# Reading a Minibinder's Interface, Mutation by Mutation

The target is a YbjN domain-containing protein from Myxococcota, a phylum of bacteria; the sequence used here may be one domain of it. The binder is a 63-residue minibinder with three helices.

The site is mostly a strand surface where greasy side chains sit among charged ones. Loops at its edge add a few more contacts, including a small, alanine-rich stretch near the target's C-terminal end.

Everything below is computed: the structures are predictions, and "better" or "worse" binding is a label derived from how those predicted interfaces score, not from an experiment.

Target sequence: MRRRGASFPADPGQGTLAHEHPTMSSSVETVEMMLLRSEAAHDLLAHGTWVVELDNARRSKIVVKVDDPIVLFSVPLGVMREDLEDREGLFRALLEFNFDLMHAAYSLHGQRVMLSGALETENLDENEFRAVMDDIAMALDQHLDTLTRWQLGAAAATPEA

Starting binder: LFRRKEYTDEEVRELINILRNRLKRMIAEGASREALEDVVQVFIVEYLSVPDEEIEELIKELL

The predicted pose of the binder on its target:
Amino acid sequence: MRRRGASFPADPGQGTLAHEHPTMSSSVETVEMMLLRSEAAHDLLAHGTWVVELDNARRSKIVVKVDDPIVLFSVPLGVMREDLEDREGLFRALLEFNFDLMHAAYSLHGQRVMLSGALETENLDENEFRAVMDDIAMALDQHLDTLTRWQLGAAAATPEA
Amino acid sequence: LFRRKEYTDEEVRELINILRNRLKRMIAEGASREALEDVVQVFIVEYLSVPDEEIEELIKELL
Repeated sequence: MRRRGASFPADPGQGTLAHEHPTMSSSVETVEMMLLRSEAAHDLLAHGTWVVELDNARRSKIVVKVDDPIVLFSVPLGVMREDLEDREGLFRALLEFNFDLMHAAYSLHGQRVMLSGALETENLDENEFRAVMDDIAMALDQHLDTLTRWQLGAAAATPEA
Repeated sequence: LFRRKEYTDEEVRELINILRNRLKRMIAEGASREALEDVVQVFIVEYLSVPDEEIEELIKELL
């Protein structure tokens, strides 16, 4: 299916200085360029928000979102059930996994386990952008098998079982 | 930096209805399960304070 996504905003007028124009779109355009140059498959799901497929063994899907002055890389890993056994073991594992990470961290939001990283959009560097994605990719390949002990790591809906 | 945004019960209902309608349109248009899951993943990240039970019930309903 061919899309018609090449529309530009209507020209607001003359005398546009470079810094006036980039303010509206420069972070989103910069991140889109970084995704293109990384050659990672990605889909735009909303303005400034993409799902990106990592080039790891699991072909993991992550969310990249521009929320100036930050670009956020996020992976929701599931929800801790209230009847979860060995909650202390889970928290210990997450903390030990964080020691292995350079650019991302596991965290909790309510009962949801998240893996995330963030960069400033100002002067965003391709090497830093790639480093965050690589860290998350490595983490998912190395850690998800262990997290299945607590029924975490599934992307979304449960298949037919 | 994570931001916590709390929602009233009415706001949660509205957000869940938005997700439901988007997923239903995608299903009617023949979207793959993978495409549906991508939309759910983005919704979770975008609206972190929506109760997980609401999202899981919707997934069971439609997926």

In the starting model, the binder's helix 2 does much of the work. Its Val42 and Val45 pack on target residues such as Leu45, Val63 and Pro76, while Glu34, Asp38 and Glu46 form salt bridges with target lysines Lys61 and Lys65. Each round changes the best design so far, and a change is carried forward only if it is predicted to improve on that design.

## E34K

Glu34 sits on the binder's helix 2, where it forms a salt bridge with the target's Lys61. The mutation E34K swaps its negative charge for a positive one.

The predicted effect is negative, so Glu34 stays. In the model, Lys34 only grazes Lys61 and the nearby target residues Ala157, Thr158 and Pro159. The likely reason is charge: a lysine cannot form a salt bridge with another lysine, and the two repel.

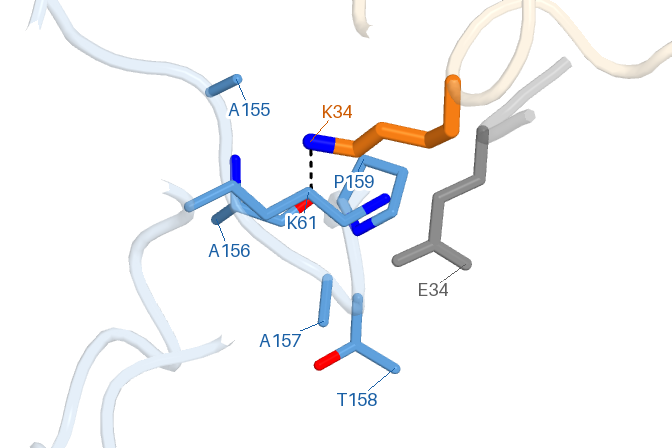
Close-up of E34K with target residues Lys61 and Ala155 to Pro159; the old side chain is gray, the new one orange and the target's residues blue. Dashes in these pictures mark polar contacts in a single prediction; a bond that most other predictions lack is treated as absent in the text.

## R3K

Arg3 lies in the binder's N-terminal loop and forms a salt bridge with the target's Asp67. R3K keeps the positive charge on a different side chain.

This one is predicted to be harmless, with binding about the same, and it is not carried forward. The salt bridge to Asp67 disappears, and Lys3 makes only slight contact with the target's Asp11. Elsewhere, the binder's Ile18 and Val42 gain packing on the target's Pro9 and Phe8, and Tyr47 gains a hydrogen bond to the backbone of Pro9. These gains may offset the lost bridge.

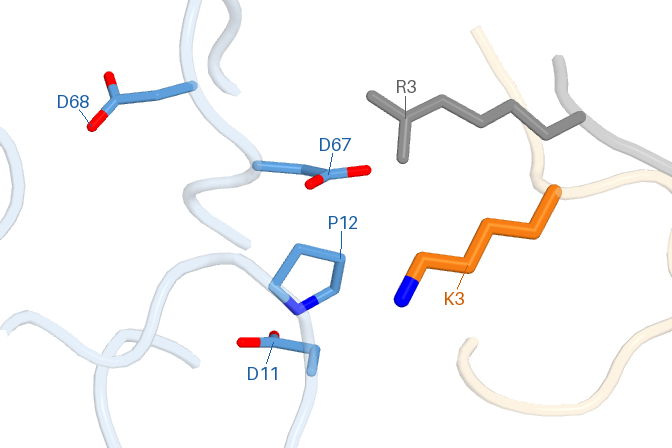
Close-up of R3K with target residues Asp11, Pro12, Asp67 and Asp68.

## L48N

Leu48 is in the loop between the binder's helices 2 and 3. It packs on the target's His109 and Met114, and its backbone hydrogen-bonds to His109. L48N replaces a greasy side chain with a polar one of similar size.

The predicted effect is neutral, and the best design so far remains unchanged. Asn48 keeps the backbone hydrogen bond and the packing on His109 but loses Met114, while the binder's Phe2 newly packs on the target's Leu72. The retained contacts with His109 probably explain why so little changes.

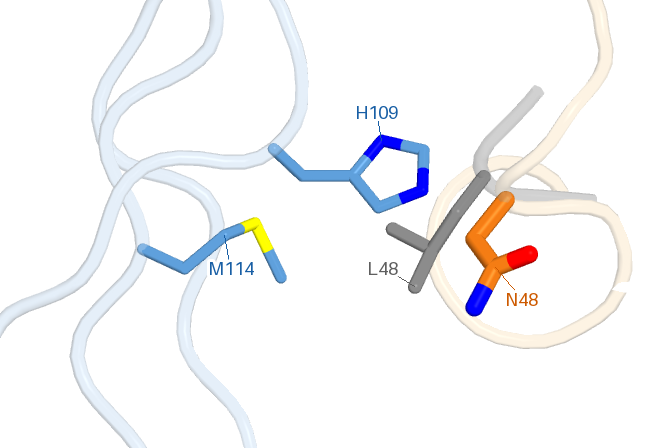
Close-up of L48N with target residues His109 and Met114.

## F2Y/I44L/I59W

Three mutations arrive together. Phe2, in the N-terminal loop, lightly touches the target's Ser107 and Ser116. Ile44, on helix 2, packs on Pro76 and Arg112 of the target. Ile59, on helix 3, has no steady target contact.

The combination is predicted to be strongly harmful, and none of it is kept. The model no longer places the binder reliably, so the new side chains' contacts cannot be read. Nor can the damage be assigned to any one of the three.

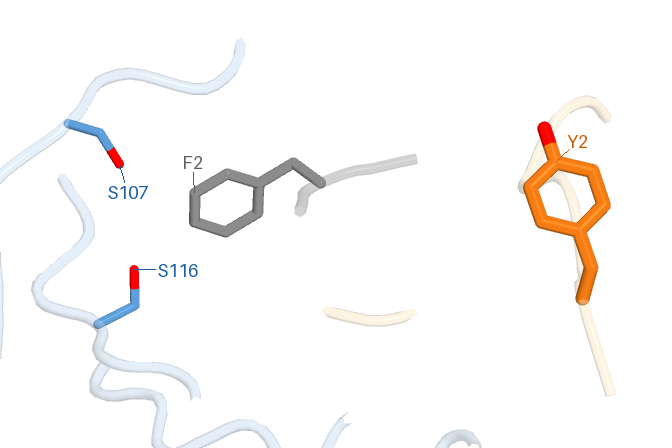
Close-up of F2Y, with the variant laid onto the earlier design's pose, showing target residues Ser107 and Ser116.

## R3E/R4E/E37R

This round reverses three charges. In the N-terminal loop, Arg3 forms its salt bridge with the target's Asp67, and Arg4 packs on His109. Glu37, on helix 2, has no steady target contact.

Taken together, the changes are predicted to make no real difference, and the best design so far stands. The pose shifts. Glu3 loses contact with the target, Glu4 still packs on His109, and Arg37 makes slight contact with Ala156. Leu48's backbone hydrogen bond to His109 is lost. The surviving packing at position 4 may help hold the prediction level, but the separate effects remain hidden.

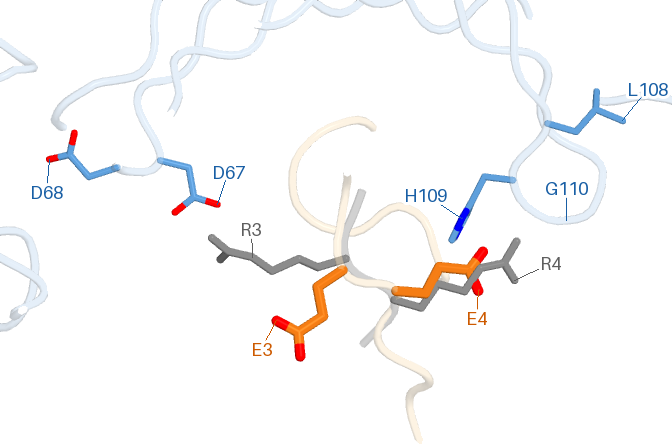
Close-up of R3E and R4E with target residues Asp67, Asp68, Leu108, His109 and Gly110.

## R22T/R33Y/D52M

Arg22, on helix 1, hydrogen-bonds to the backbone of the target's Leu45. Arg33, on helix 2, has no steady target contact. Asp52, on helix 3, packs on Val79 and forms a salt bridge with the target's Arg112. All three are replaced by uncharged residues.

The predicted effect is strongly negative, and the three original residues stay. The predicted pose is too uncertain to say what Thr22, Tyr33 and Met52 touch. Losing charged contacts at positions 22 and 52 could contribute, but the trio does not show which change matters.

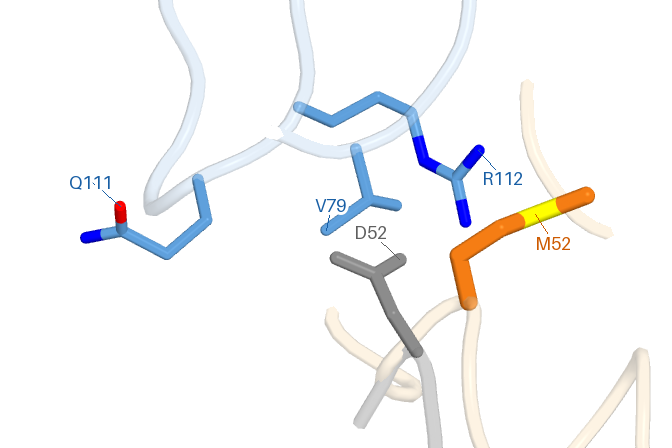
Close-up of D52M, with the variant laid onto the earlier design's pose, showing target residues Val79, Gln111 and Arg112.

## L48M

Position 48 returns, this time with a swap between two nonpolar residues. Leu48 still packs on the target's His109 and Met114, and its backbone still hydrogen-bonds to His109.

L48M is predicted to be helpful, and it becomes part of the best design so far. The local contacts do not explain why: Met48 packs on His109 but loses both Met114 and the backbone hydrogen bond. The pose shifts, and the binder's Leu19 gains packing on the target's Phe8. Methionine's flexibility may help it settle into the shifted pose.

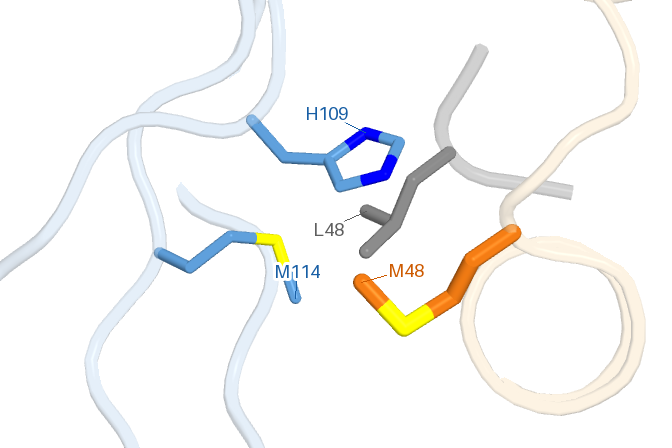
Close-up of L48M with target residues His109 and Met114.

## E14Q/D38E/M48F

Glu14, on helix 1, packs on the target's Pro12. Asp38, on helix 2, packs on Val51 and forms a salt bridge with Lys61. Met48, in the loop, packs on His109. The mutations remove a charge, lengthen an acid and introduce an aromatic ring, respectively.

Together they are predicted to be strongly harmful, so Met48 and its two companions stay. Gln14 loses its target contact. Glu38 keeps the salt bridge with Lys61 and packs on it too, but now lies close to the target's like-charged Asp43. Phe48 loses its packing on His109, though its backbone hydrogen-bonds to Arg112. The pose also shifts, leaving several possible causes entangled.

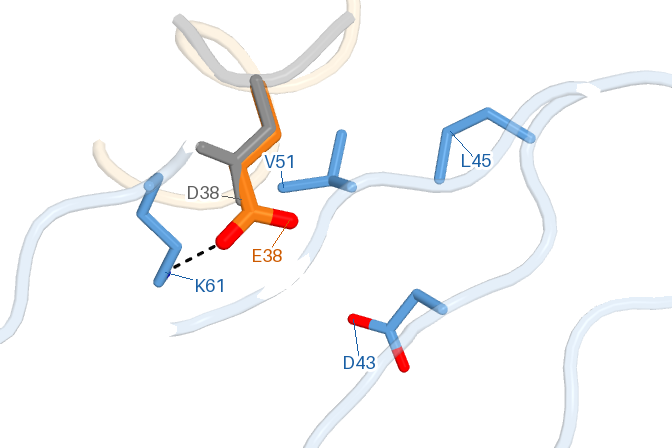
Close-up of D38E with target residues Asp43, Leu45, Val51 and Lys61.

## K5S

Lys5 is in the binder's N-terminal loop and has no steady contact with the target. K5S replaces its long, charged side chain with a short, polar one.

The predicted effect is negative, and Lys5 is retained. Ser5 makes no steady target contact either, so the listed contacts do not explain the result.

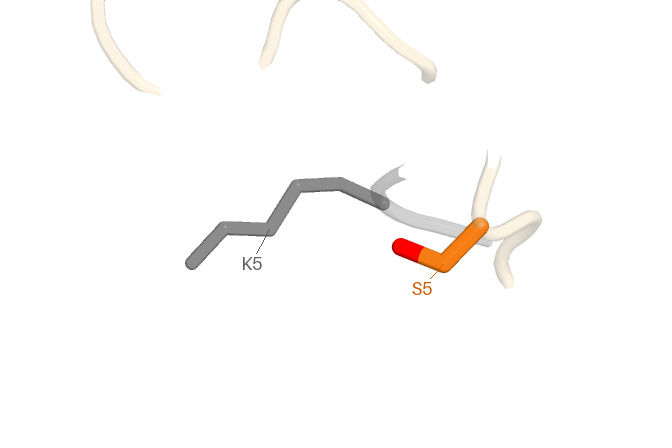
Close-up of K5S, with the old binder laid onto the new pose; no target residue is close enough to be drawn.

## R33K/E34R/Y47I

On helix 2, Arg33 has no steady target contact, while Glu34 forms its salt bridge with the target's Lys61. Tyr47, in the following loop, packs on Phe8 and hydrogen-bonds to the backbone of Pro9.

As a set, these mutations are predicted to be strongly harmful, and the best design so far is unchanged. Lys33 still lacks a steady contact, Arg34 now sits near like-charged Lys61, and Ile47 loses both target contacts. The backbones of Met48 and Val50 gain hydrogen bonds to Arg112, but that does not rescue the prediction. Charge repulsion at position 34 is a plausible contributor, though not an isolated one.

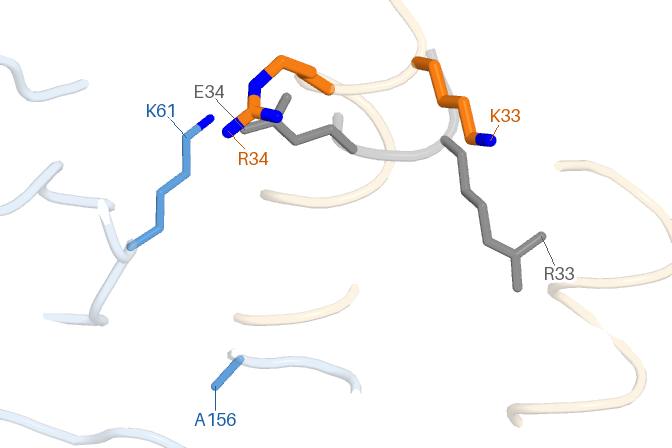
Close-up of R33K and E34R with target residues Lys61 and Ala156.

## M48F

Here the aromatic swap at position 48 is tried alone. In the best design so far, Met48 packs on the target's His109.

M48F is predicted to be harmful, and Met48 remains. Phe48 has only slight contact with His109, and as the pose shifts, the binder's Leu19, Arg22 and Val39 all lose packing on the target's Phe8. Phe2 gains packing on Leu72. Phenylalanine's more rigid ring may fit this loop less easily than flexible methionine.

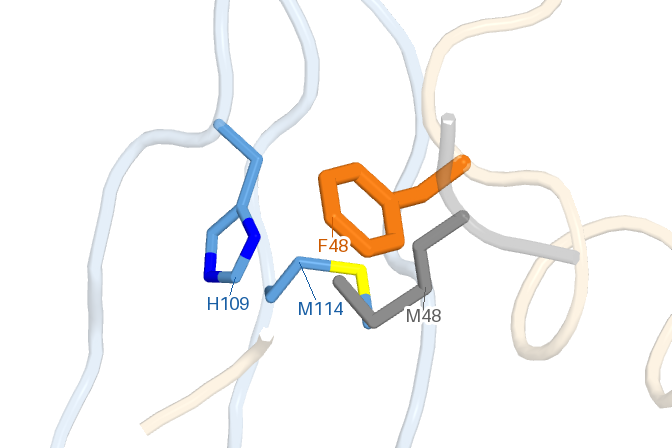
Close-up of M48F with target residues His109 and Met114.

## R33K

Arg33, on helix 2, has no steady target contact in the best design so far. R33K, now on its own, preserves the positive charge.

The change is predicted to be harmless but brings no clear gain, so Arg33 stays. Lys33 also lacks a steady contact. Nearby, Glu34 gains packing on the target's Lys61 and a hydrogen bond to the backbone of Thr158, while Phe2 packs on Leu72. Conserving the charge at a position with little contact fits the neutral result.

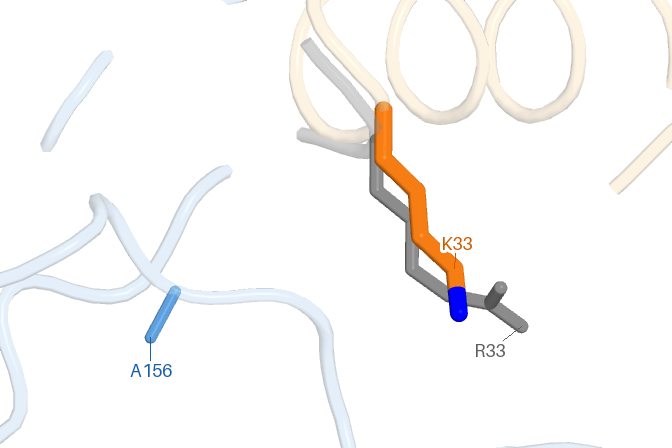
Close-up of R33K with target residue Ala156.

## D52P

Asp52 sits on helix 3, packing on the target's Val79 and Arg112 and forming a salt bridge with Arg112. D52P removes the negative charge and introduces a compact, nonpolar residue.

The predicted effect is positive, and Pro52 is carried forward. It gives up the salt bridge but still packs on both target residues. On helix 2, Glu37 gains packing on Ala157 and Asp38 on Lys61. The retained packing may matter more here than the lost charge pairing.

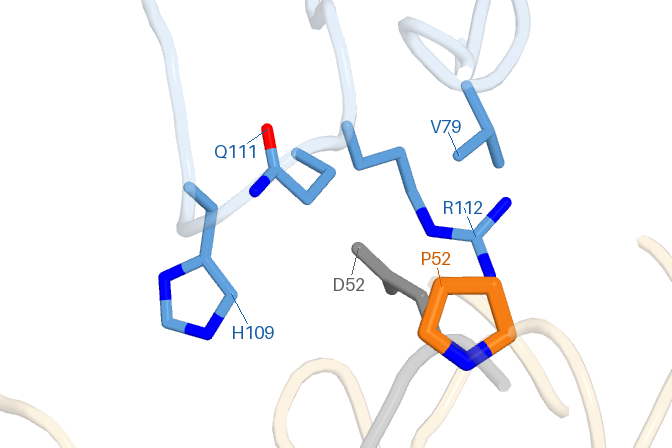
Close-up of D52P with target residues Val79, His109, Gln111 and Arg112.

## K24R/Q41M/E46D

Lys24, on helix 1, has no steady target contact. On helix 2, Gln41 packs on Val63 and Pro76 and hydrogen-bonds to the backbone of Lys61. Glu46 packs on Lys65, forms a salt bridge with it and hydrogen-bonds to Thr49.

The trio is predicted to be helpful, and all three mutations join the best design so far. Arg24 still has no steady contact. Met41 loses the hydrogen bond but packs on Val51, Lys61, Val63 and Pro76. Asp46 keeps only the salt bridge with Lys65. Met41's broader nonpolar contact is a likely contributor, but the round does not separate its effect from the others.

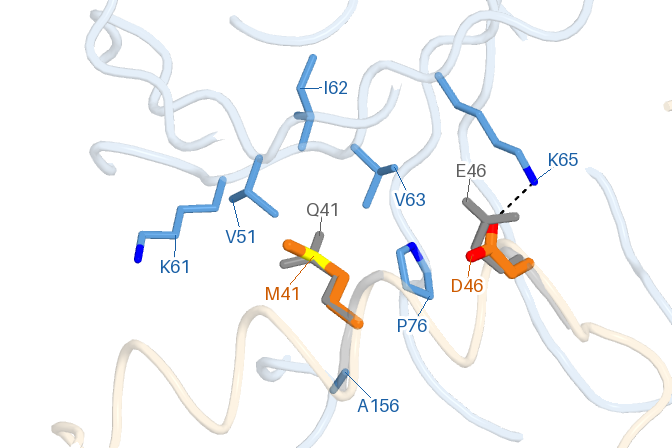
Close-up of Q41M and E46D with target residues Val51, Lys61, Ile62, Val63, Lys65, Pro76 and Ala156.

## R4Y/R33F/V42W

Arg4, in the N-terminal loop, packs on His109 and hydrogen-bonds both to it and to the backbone of Leu108. Arg33, on helix 2, brushes Ala157, Thr158 and Pro159. Val42, also on helix 2, packs on Leu45, Thr49 and Val63. Each is replaced by an aromatic residue.

The combined effect is predicted to be strongly negative, and all three original residues stay. Tyr4 has only slight contact with His109, and Phe33 has no steady target contact. Trp42 packs on Leu45, Ala46 and Thr49 but loses Val63. The pose shifts, and the binder's Leu1 loses its packing on Ile70. Tryptophan's bulk may be hard to accommodate, but the three effects are not separated.

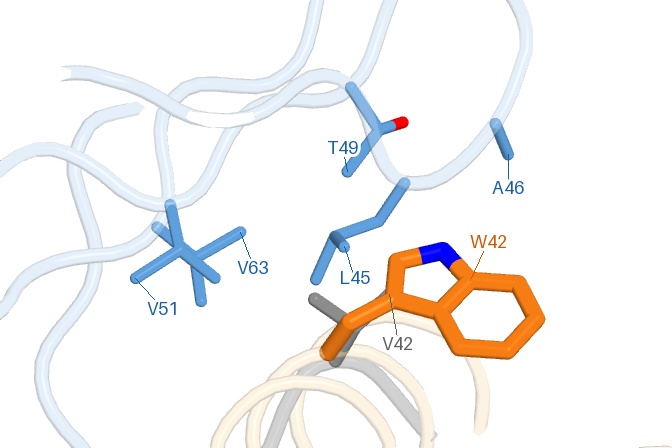
Close-up of V42W with target residues Leu45, Ala46, Thr49, Val51 and Val63.

## R13E

Arg13, on helix 1, has no steady target contact. R13E reverses its charge.

Predicted binding stays about the same, so Arg13 is kept. Glu13 does not gain a steady contact either, although Phe2 now packs on the target's Leu72. A position this far from direct contact plausibly has little influence.

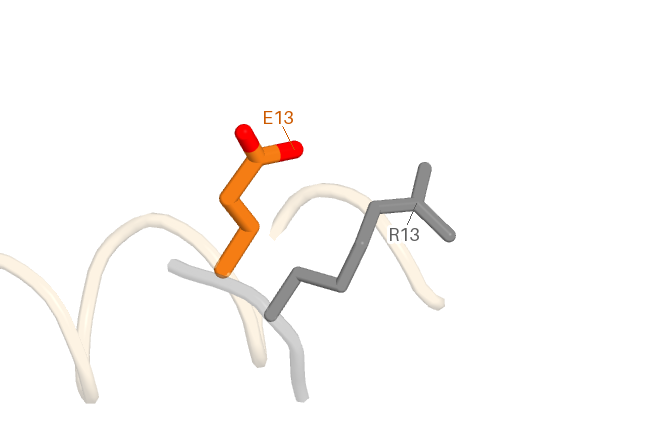
Close-up of R13E; no target residue is close enough to be drawn.

## The overall best design

The best design overall carries L48M, D52P and K24R/Q41M/E46D. Its predicted binding is far better than the starting design's, and its modelled interface is confident.

Final binder: LFRRKEYTDEEVRELINILRNRLRRMIAEGASREALEDVVMVFIVDYMSVPPEEIEELIKELL

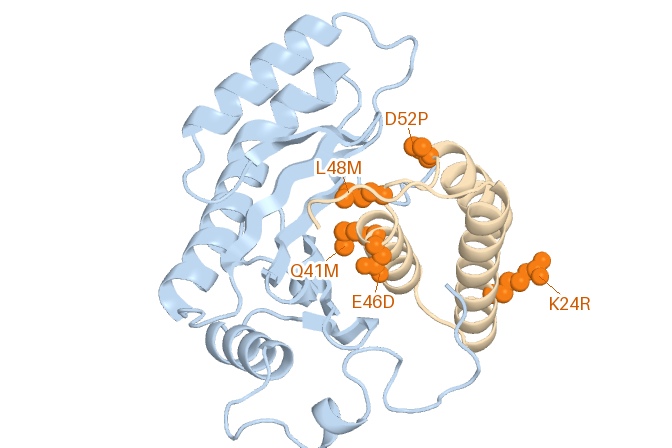
The whole final complex, with the target in pale blue, the binder in pale orange and the side chains that differ from the start as orange spheres.

## What this target wants from a binder

The predictions favor a helix 2 that combines nonpolar packing with well-placed acids. Val42 and Val45 cover the greasy patch around Leu45, Val63 and Pro76, and Met41 extends that cover across Val51. Bulk at position 42 looks risky, although tryptophan was tried only alongside other changes.

Around the target's lysines, the predictions favor negative charge. Glu34 and Asp38 pair with Lys61, and Asp46 pairs with Lys65. The clearest warning is at position 34: lysine alone is predicted to be harmful, and arginine appears in a strongly harmful combination. At position 38, aspartate is the residue to keep for now, since glutamate was never tested alone.

Near His109, flexible methionine is favored at position 48. Asparagine looked neutral against the original leucine, while phenylalanine was predicted to be worse than methionine. At position 52, compact proline is favored beside Val79 and Arg112, even without a salt bridge.

Not every charged contact is essential. Replacing Arg3 costs little in the predictions, despite its initial bridge to Asp67. Arg4 and Arg22 make polar contacts worth preserving, but their individual importance is unresolved. Nor is lack of contact a guarantee of freedom: R33K and R13E look harmless, while K5S does not.